The target is a bacterial protein containing a lipoyl-binding domain. Its sequence is: MSLVEVKVPDIGDFKDVDVIEVNIKPGDTIEKEQSLLTLETDKASMEVPSEAAGTVKEVRVKAGDKVSQGTVIATVETSGEAKAAKEPEKAAPAARARCRTGGKRRQRAGNQSAGYRRL

The starting binder is a helical minibinder of 85 residues: SMRRELIDKFLNRVREVMRKYEGKNAYNMIILITTEFVADLIEEGVPGYEDIVDEVIERLKRDFGVPDTVIRRIRKGIKRVIARQ

Backbone model:
């Protein structure tokens, strides 16, 4: 068993983000990508999905709170597979890789349905 | 036309986000900028904004490959923005 903190994701230049609604409580079972809460700014709105699946152990935020990137939303108890958190190297996603090589040639865009637009 | 210009401005902003952010961070930013765009359309009183919204969502799916899960999150955010108006 391990405890994972679920945190507010990178939201760029948006600031003063309010928690409008919290969809979880201690004891809930949640799945990866399940909506945990809703954040709002003066114009924009976004739901935050869980990065982990498991049982909510503690909820640290409530409606009306203000949060920013990295604020802990909740602690989730996962089912015992140790996930070694890899620190993202600076290249966390350096995949921008584009590939330089213009190379998508075929990589099949694999997973993108529009990946063949460049011939 | 004004509709095309609004859509093109939004899509250029999406392109910048896709270049600056990666993975889930890019999609989070896209949700935020899309909901902001809709709020701006409503505040400015743009006629037919619902059609503009439908078109930009379709372009996000088709041209940027935004997954349906992210599109669902965008639509929920848009509903909240509309409800505030």
């Amino acid at each position: 068993m391990s405890l994972v903190e679920v945190k507010v994701p990178d939201i760029g230049d948006f600031k003063d983000v309010d928690v409008i609604e919290v969809n979880i409580k201690p004891g809930d079972t949640i799945e990866k990508e399940q909506s945990l809460l809703t954040l709002e700014t003066d114009k924009a709105s976004m739901e935050v999905p869980s990065e982990a699946a498991g049982t909510v152990k503690e909820v640290r935020v409530k409606a009306g709170d203000k949060v920013s990137q990295g604020t802990v939303i909740a602690t989730v108890e996962t089912s015992g597979e140790a996930k070694a958190a890899k620190e993202p190297e600076k290249a966390a996603p350096a995949a921008r890789a584009r590939c330089r090589t213009g190379g998508k040639r075929r990589q099949r865009a694999g997973n993108q349905s529009a990946g063949y637009r460049r011939l | 036309s004004m509709r095309r210009e609004l859509i093109d401005k939004f899509l250029n902003r999406v392109r910048e986000v896709m270049r600056k952010y990666e993975g889930k961070n890019a999609y989070n930013m896209i949700i935020l900028i899309t909901t902001e765009f809709v709020a701006d359309l409503i505040e400015e009183g743009v006629p037919g904004y619902e059609d503009i919204v439908d078109e930009v969502i379709e372009r996000l799916k088709r041209d940027f490959g935004v997954p349906d899960t992210v599109i669902r999150r965008i639509r929920k955010g848009i509903k909240r923005v509309i409800a505030r108006q």

The site spans loops and strands of the target. Ile11, Phe14, Ala44 and Met46 offer nonpolar surface, Lys43 sits in a loop, and Asp10, Glu40 and Glu47 supply negative charge. The binder meets this site mainly with its second and fourth helices. All structures and effects on binding described here are computed predictions, not measurements. Each variant is built on the best design so far, called the baseline, and compared with it.

Incorporating N28D+R73K+K76R is predicted to reduce affinity sharply. In the starting binder, Asn28 on helix 2 rests against target Met46, while Arg73 and Lys76 on helix 4 hold the backbone and side chain of target Glu47, respectively. The variant cannot be placed reliably, so its contacts are unknown. A charge beside Met46 or a shorter hydrogen-bond donor at binder position 73 could be responsible.

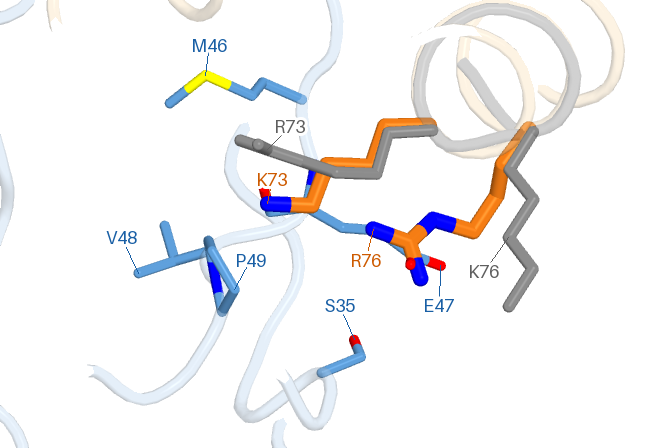
R73K and K76R laid onto the earlier pose near target Glu47 and Pro49, with old side chains gray, new ones orange and target residues blue. The close-ups each come from a single predicted structure, whose polar contacts are dashed; the text goes by what most predictions agree on, which may be fewer bonds.

When M29I+K61R+K76R is modeled, the complex is stabilized, and this variant becomes the baseline. On helix 2, binder Ile29 keeps methionine's contacts with target Ile11 and Gly12 but no longer reaches Phe14. Binder Arg76 preserves the salt bridge to target Glu47, Arg61 on helix 3 has no lasting contact, and binder Arg84 stops packing against target Glu40. A shorter, less flexible side chain may suit the target loop, though no replacement can be credited alone.

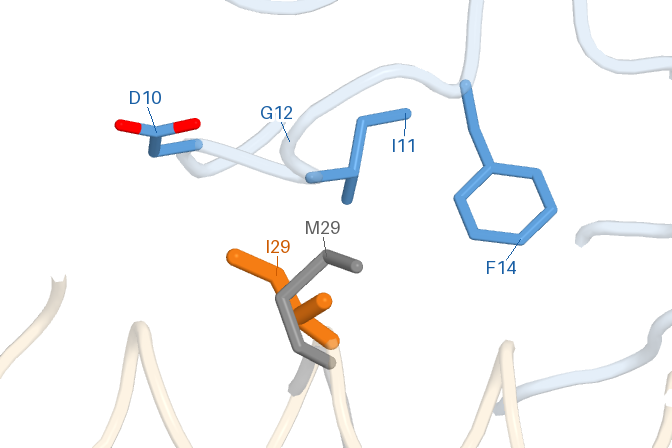
M29I beside target Ile11, Gly12 and Phe14.

The prediction for Y21R places it level with the baseline, so it is not kept. In a binder loop, arginine lies against target Asp10 as tyrosine did and adds a salt bridge. Other contacts appear, but binder Asn25 leaves target Asp10 and binder Lys24 loses its bridge to target Glu33. Gains and losses may cancel.

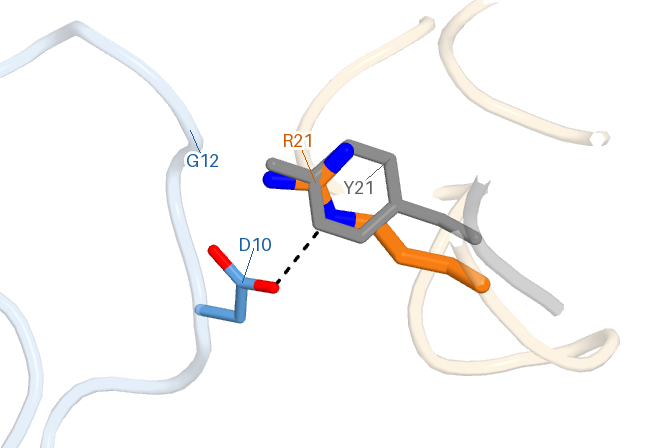
Y21R beside target Asp10 and Gly12.

With Y21F+L32N+A39N in place, the binder is expected to fall far short of the baseline. No dependable docked structure emerges. Before the change, binder Tyr21 touches target Asp10, binder Ala39 touches target Lys43, and Leu32 on helix 2 nestles among target Ile11, Phe14, Ala44 and Met46. Putting a polar amide into that oily patch is a likely cause.

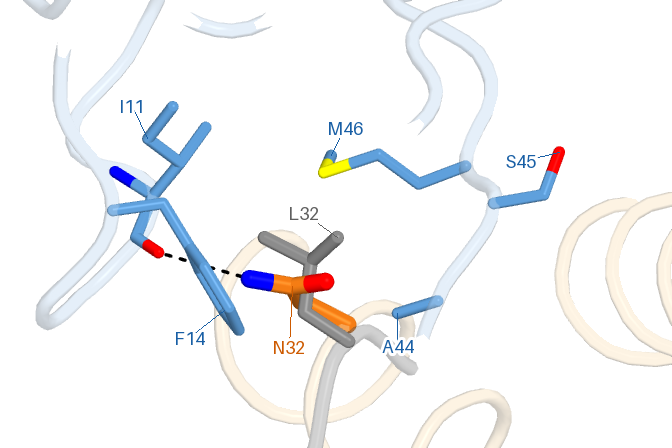
L32N among target Ile11, Phe14, Ala44 and Met46.

For L11F, little effect on affinity is expected, and the baseline stands. Neither leucine nor phenylalanine at this helix 1 position consistently touches the target, which probably explains the indifference.

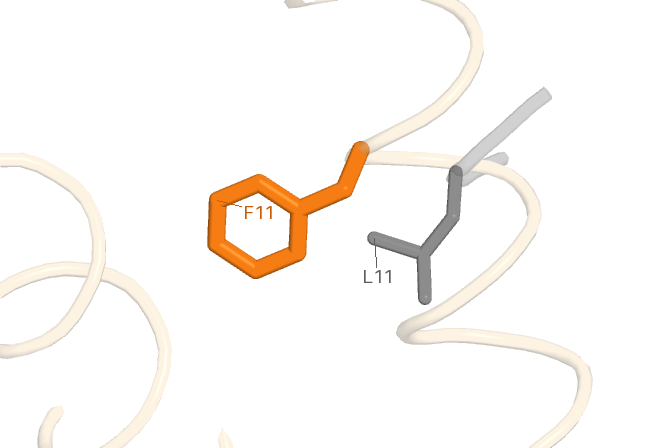
L11F, with no target residue near enough to draw.

Judged against the baseline, the T35L variant's predicted hold on the target is much looser. Thr35 on binder helix 2 touches target Ala44 and hydrogen-bonds to the backbone of target Ser45. Leucine keeps the first contact but has no hydroxyl for the second. Binder Leu32, Ile33 and Glu43 also lose contacts with target Ala44, Phe14 and Lys43, respectively. As a lone replacement, this is good evidence that a small polar side chain suits the edge of this strand.

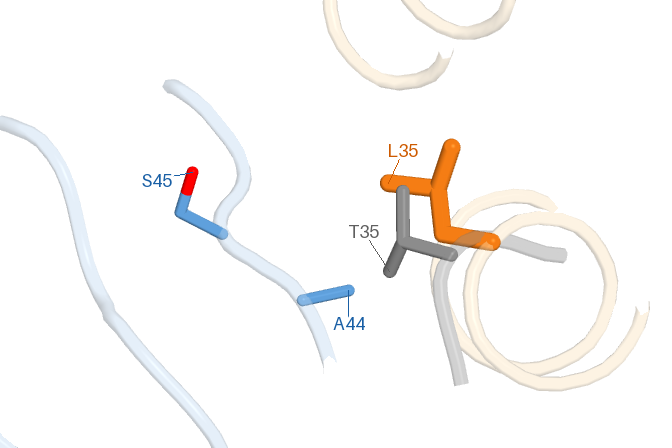
T35L beside target Ala44 and Ser45.

Incorporating K24R+G77L+R80Y is expected to lower affinity greatly. In the baseline, binder Lys24 pairs with target Glu33. On helix 4, Gly77 just grazes target Ser45, and Arg80 lies against target Thr38 while bridging to Glu47. The variant's placement is uncertain, but leucine may crowd the strand, and tyrosine cannot supply arginine's charge.

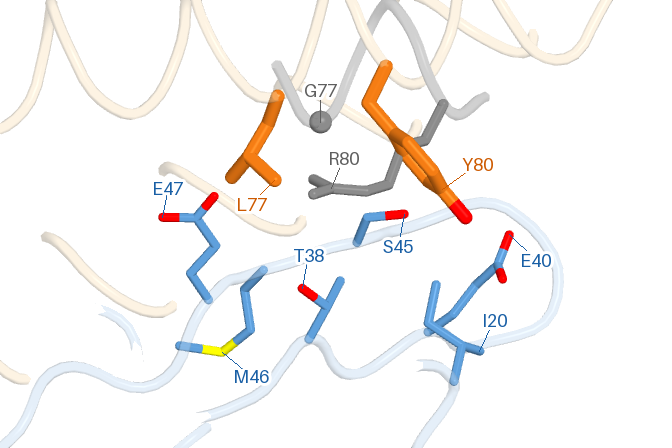
R80Y and G77L near target Thr38, Ser45 and Glu47.

When L32E+E43K+R76K is modeled, the complex is severely destabilized, with no trustworthy arrangement of the partners. Binder Glu32 would bring a charge into the nonpolar patch that leucine fills. Binder Glu43, which pairs with target Lys43, becomes a like charge. Either seems more disruptive than restoring binder Lys76, which bridges to target Glu47 in the starting design.

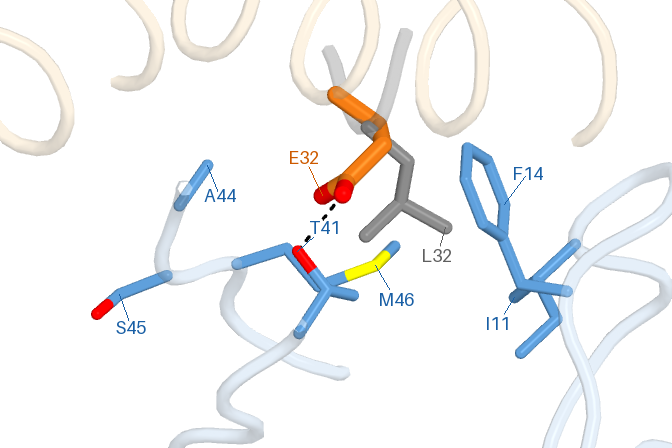
L32E among target Ile11, Phe14, Ala44 and Met46.

Computation places N28E+L32M+E36W far below the baseline. All three positions lie on binder helix 2, where Asn28 meets target Met46, Leu32 fills the nonpolar patch, and Glu36 lies against target Phe14 and Lys43. Added charge, flexibility or bulk could each spoil this fit, and without a reliable structure they cannot be told apart.

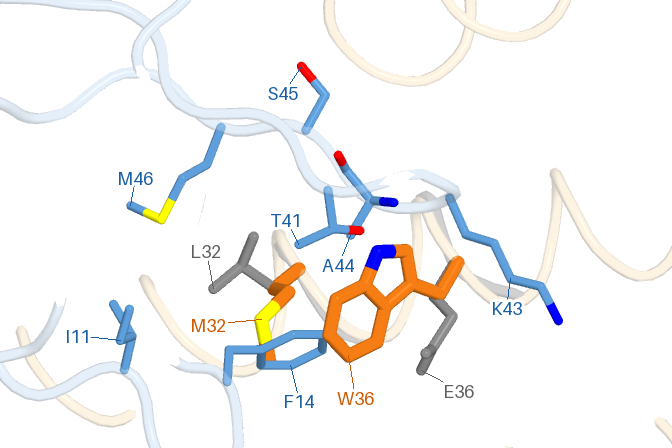
E36W and L32M laid onto the earlier pose near target Phe14, Lys43 and Met46.

With I74M in place, the binder is predicted to outperform the baseline, and the replacement is carried forward. Neither side chain at this helix 4 position stays in touch with the target, so the contacts do not explain the gain.

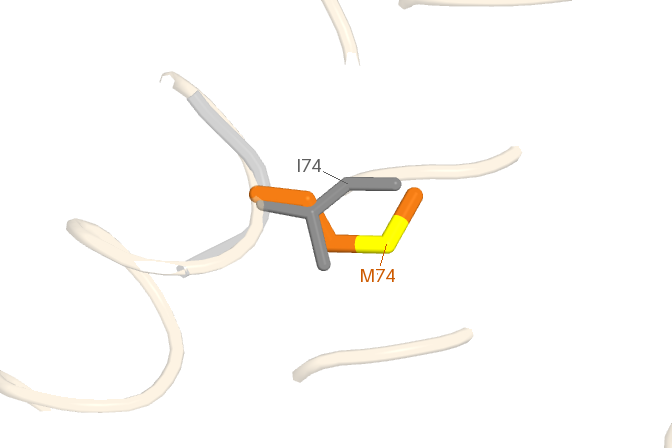
I74M, with the old binder laid onto the new pose and no target residue near enough to draw.

The expected effect of I29Y+A39H+V81N on affinity is strongly detrimental. Binder Tyr29 extends its contacts to target Asp13 and Phe14, hydrogen-bonding to the former. Binder His39 stays against target Lys43, and Asn81 on helix 4 bonds to that lysine's backbone, where valine only brushed the residue. Meanwhile, binder Asp40, Glu43 and Arg84 each lose an interaction with the same lysine. New contacts need not help, perhaps because larger side chains displace an existing arrangement.

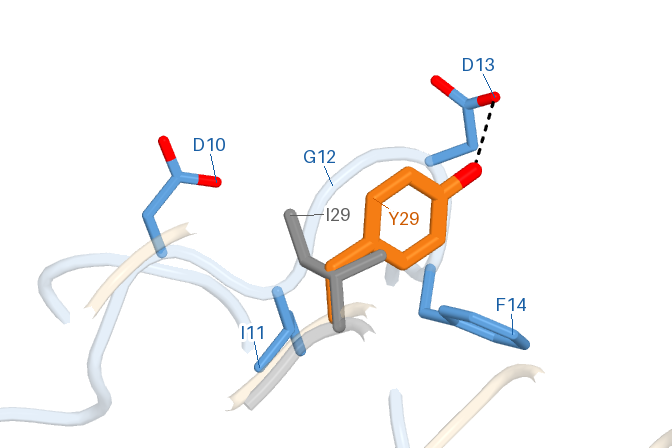
I29Y beside the target loop from Asp10 to Phe14.

Compared with the baseline, K24N+A39V+I78L has a modeled hold that is neither firmer nor looser, and it is set aside. Binder positions 24 and 78 have no persistent contact before or after, and Val39 touches target Lys43 as alanine did. Extra packing at target Ala44 and Ser45 may offset the contacts that binder Asp40 and Arg84 lose with that lysine.

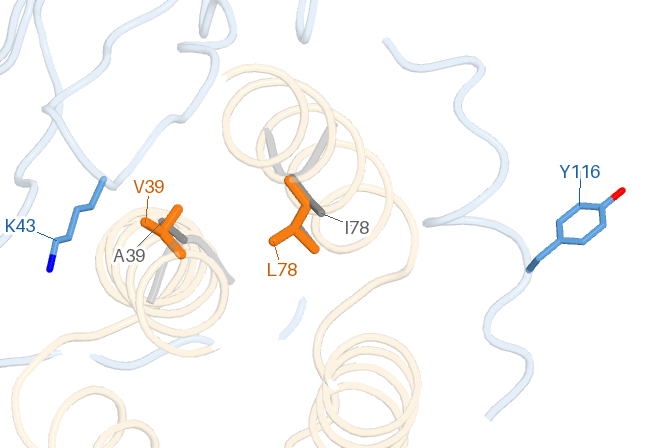
A39V and I78L with target Lys43 and Tyr116.

Incorporating D40L+R75E+R80H is predicted to reduce affinity. Binder Leu40 still touches target Lys43 but forfeits aspartate's salt bridge. Binder His80 remains against target Thr38, without arginine's hydrogen bond to it or its bridge to target Glu47. Binder position 75 has no regular partner either way, so the lost charge pairs are the likelier explanation.

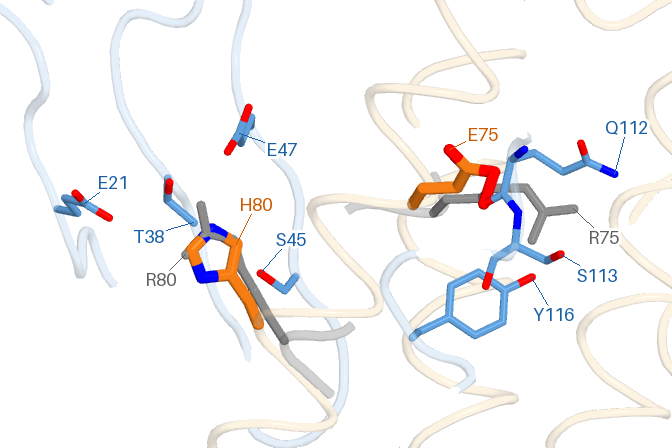
R80H and R75E with target residues including Thr38, Ser45 and Glu47.

When I29M+R72K+R76K is modeled, the complex is destabilized. Binder Met29 regains target Phe14, yet binder Tyr21 and Asn25 slip from target Gly12 and Asp10. Binder Lys76 keeps the bridge to target Glu47 but lacks arginine's packing against it, and binder position 72 remains unengaged. This reverses two replacements adopted earlier, suggesting that at least one of them matters.

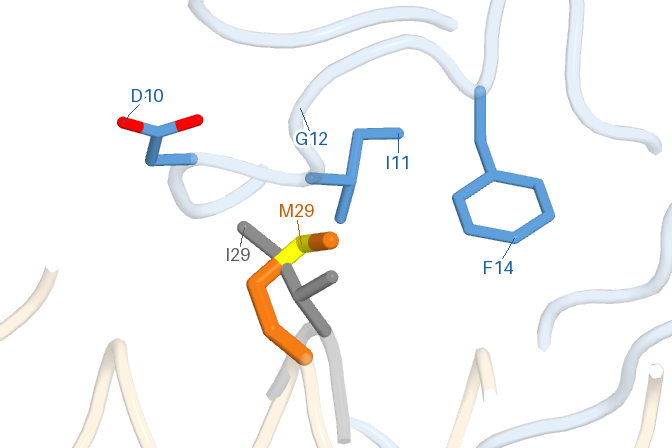
I29M beside target Ile11, Gly12 and Phe14.

The prediction for I29D+T35Y+R84D puts it far below the baseline, and no credible binding geometry results. Binder Asp29 would set a charge where isoleucine meets target Ile11, and Tyr35 would put a large ring where threonine bonds to target Ser45. On helix 4, Arg84 bridges to target Glu40 and bonds to the backbone of target Thr41 and Lys43. Aspartate would probably repel that glutamate.

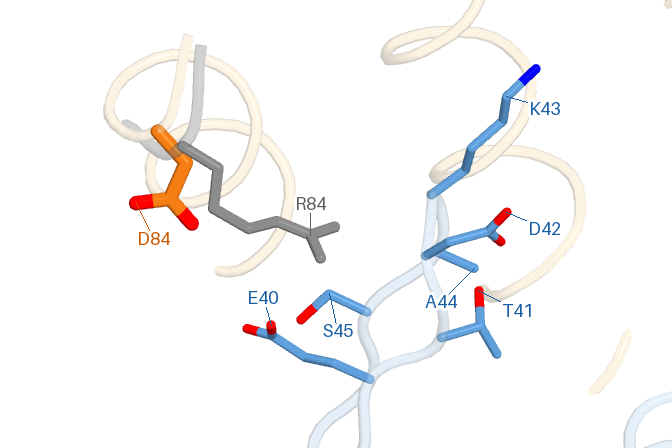
R84D laid onto the earlier pose near target Glu40, Thr41 and Lys43.

With D40E+I78L+R80S in place, the binder is expected to underperform the baseline. Binder Glu40 preserves aspartate's interactions with target Lys43, and binder position 78 stays off the interface. Binder Ser80 finds a hydrogen bond to target Glu40 but gives up target Thr38 and Glu47, while binder Arg84 loses its bond to the backbone of target Lys43. Removing the long, positive Arg80 again looks costly.

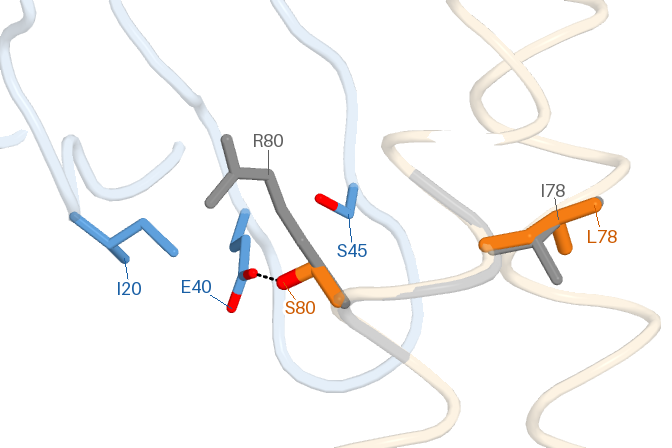
R80S and I78L near target Ile20, Glu40 and Ser45, with the old binder laid onto the new pose.

The computed effect of Y21R+I29A+A39S on affinity is beneficial, making this the new baseline. Binder Arg21 forms a salt bridge with target Asp10, and binder Ala29 retains target Ile11, though both positions let go of target Gly12. Binder Ser39 adds a hydrogen bond to the backbone of target Lys43. Elsewhere, contacts grow at target Ala44 and Ser45, while binder Asn25, Ile33 and Asp40 lose some packing. Since Y21R alone was neutral on an earlier baseline, the gain may come from the two small residues or from the combination.

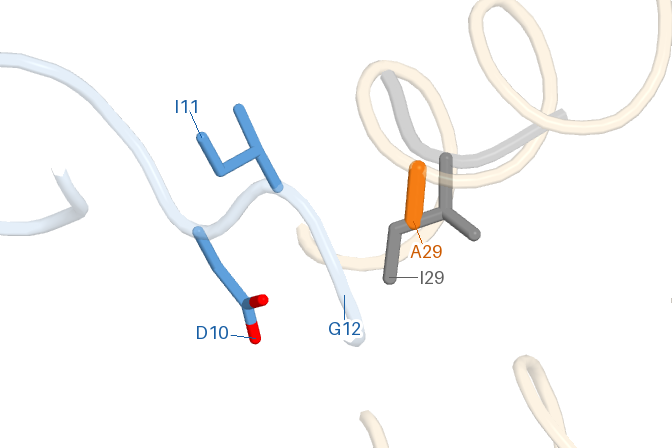
I29A beside target Asp10, Ile11 and Gly12.

Judged against the baseline, the E43F variant's predicted hold is about the same, so glutamate stays. Phenylalanine on binder helix 2 gives up the salt bridge to target Lys43 and finds no stable contact in return. That bridge appears dispensable, possibly because binder Asp40 pairs with the same lysine.

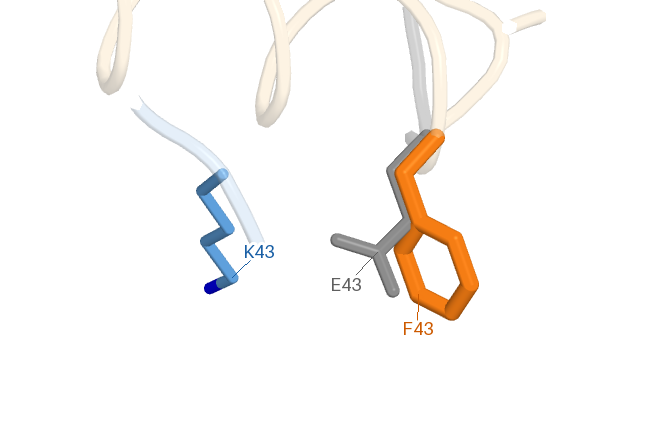
Binder replacement E43F near target Lys43.

The best design overall carries Y21R+M29A+A39S+K61R+I74M+K76R relative to the start. It is predicted to bind far better than the starting design, and its interface is modeled with confidence. Its sequence is: SMRRELIDKFLNRVREVMRKREGKNAYNAIILITTEFVSDLIEEGVPGYEDIVDEVIERLRRDFGVPDTVIRRMRRGIKRVIARQ

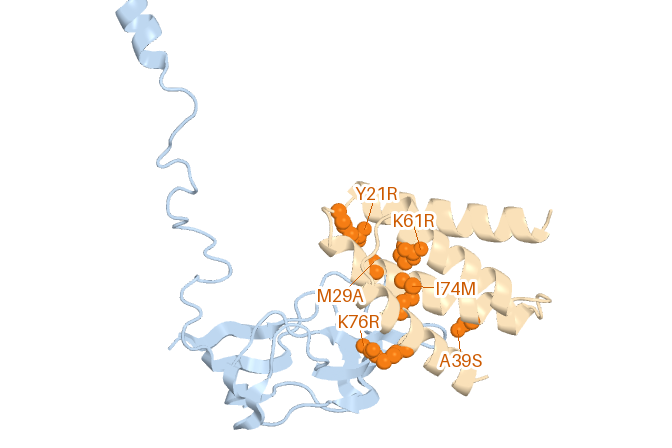
The final complex, with the target pale blue, the binder pale orange and side chains that differ from the start as orange spheres.

The predictions favor a binder whose helix 2 puts leucine at position 32 into the target's nonpolar patch and threonine at position 35 against the backbone of target Ser45. The evidence for Thr35 is direct, whereas Leu32 is only ever replaced alongside other residues. Combined variants also point to a compact nonpolar side chain at binder position 29, beside target Ile11, and a small one at position 39, where serine can reach the backbone of target Lys43.

Around this center, the predictions favor complementary charge: arginines at binder positions 73, 76, 80 and 84 facing target Glu47, Glu40 and nearby backbone, and an acidic residue at binder position 40 for target Lys43. Salt bridges from binder positions 21 and 43 make little difference on their own, while Met74 helps for reasons the contacts do not reveal. The binder changes they disfavor are polar or charged side chains at position 32, bulk at 35, large or acidic residues at 29, and the loss of Arg80.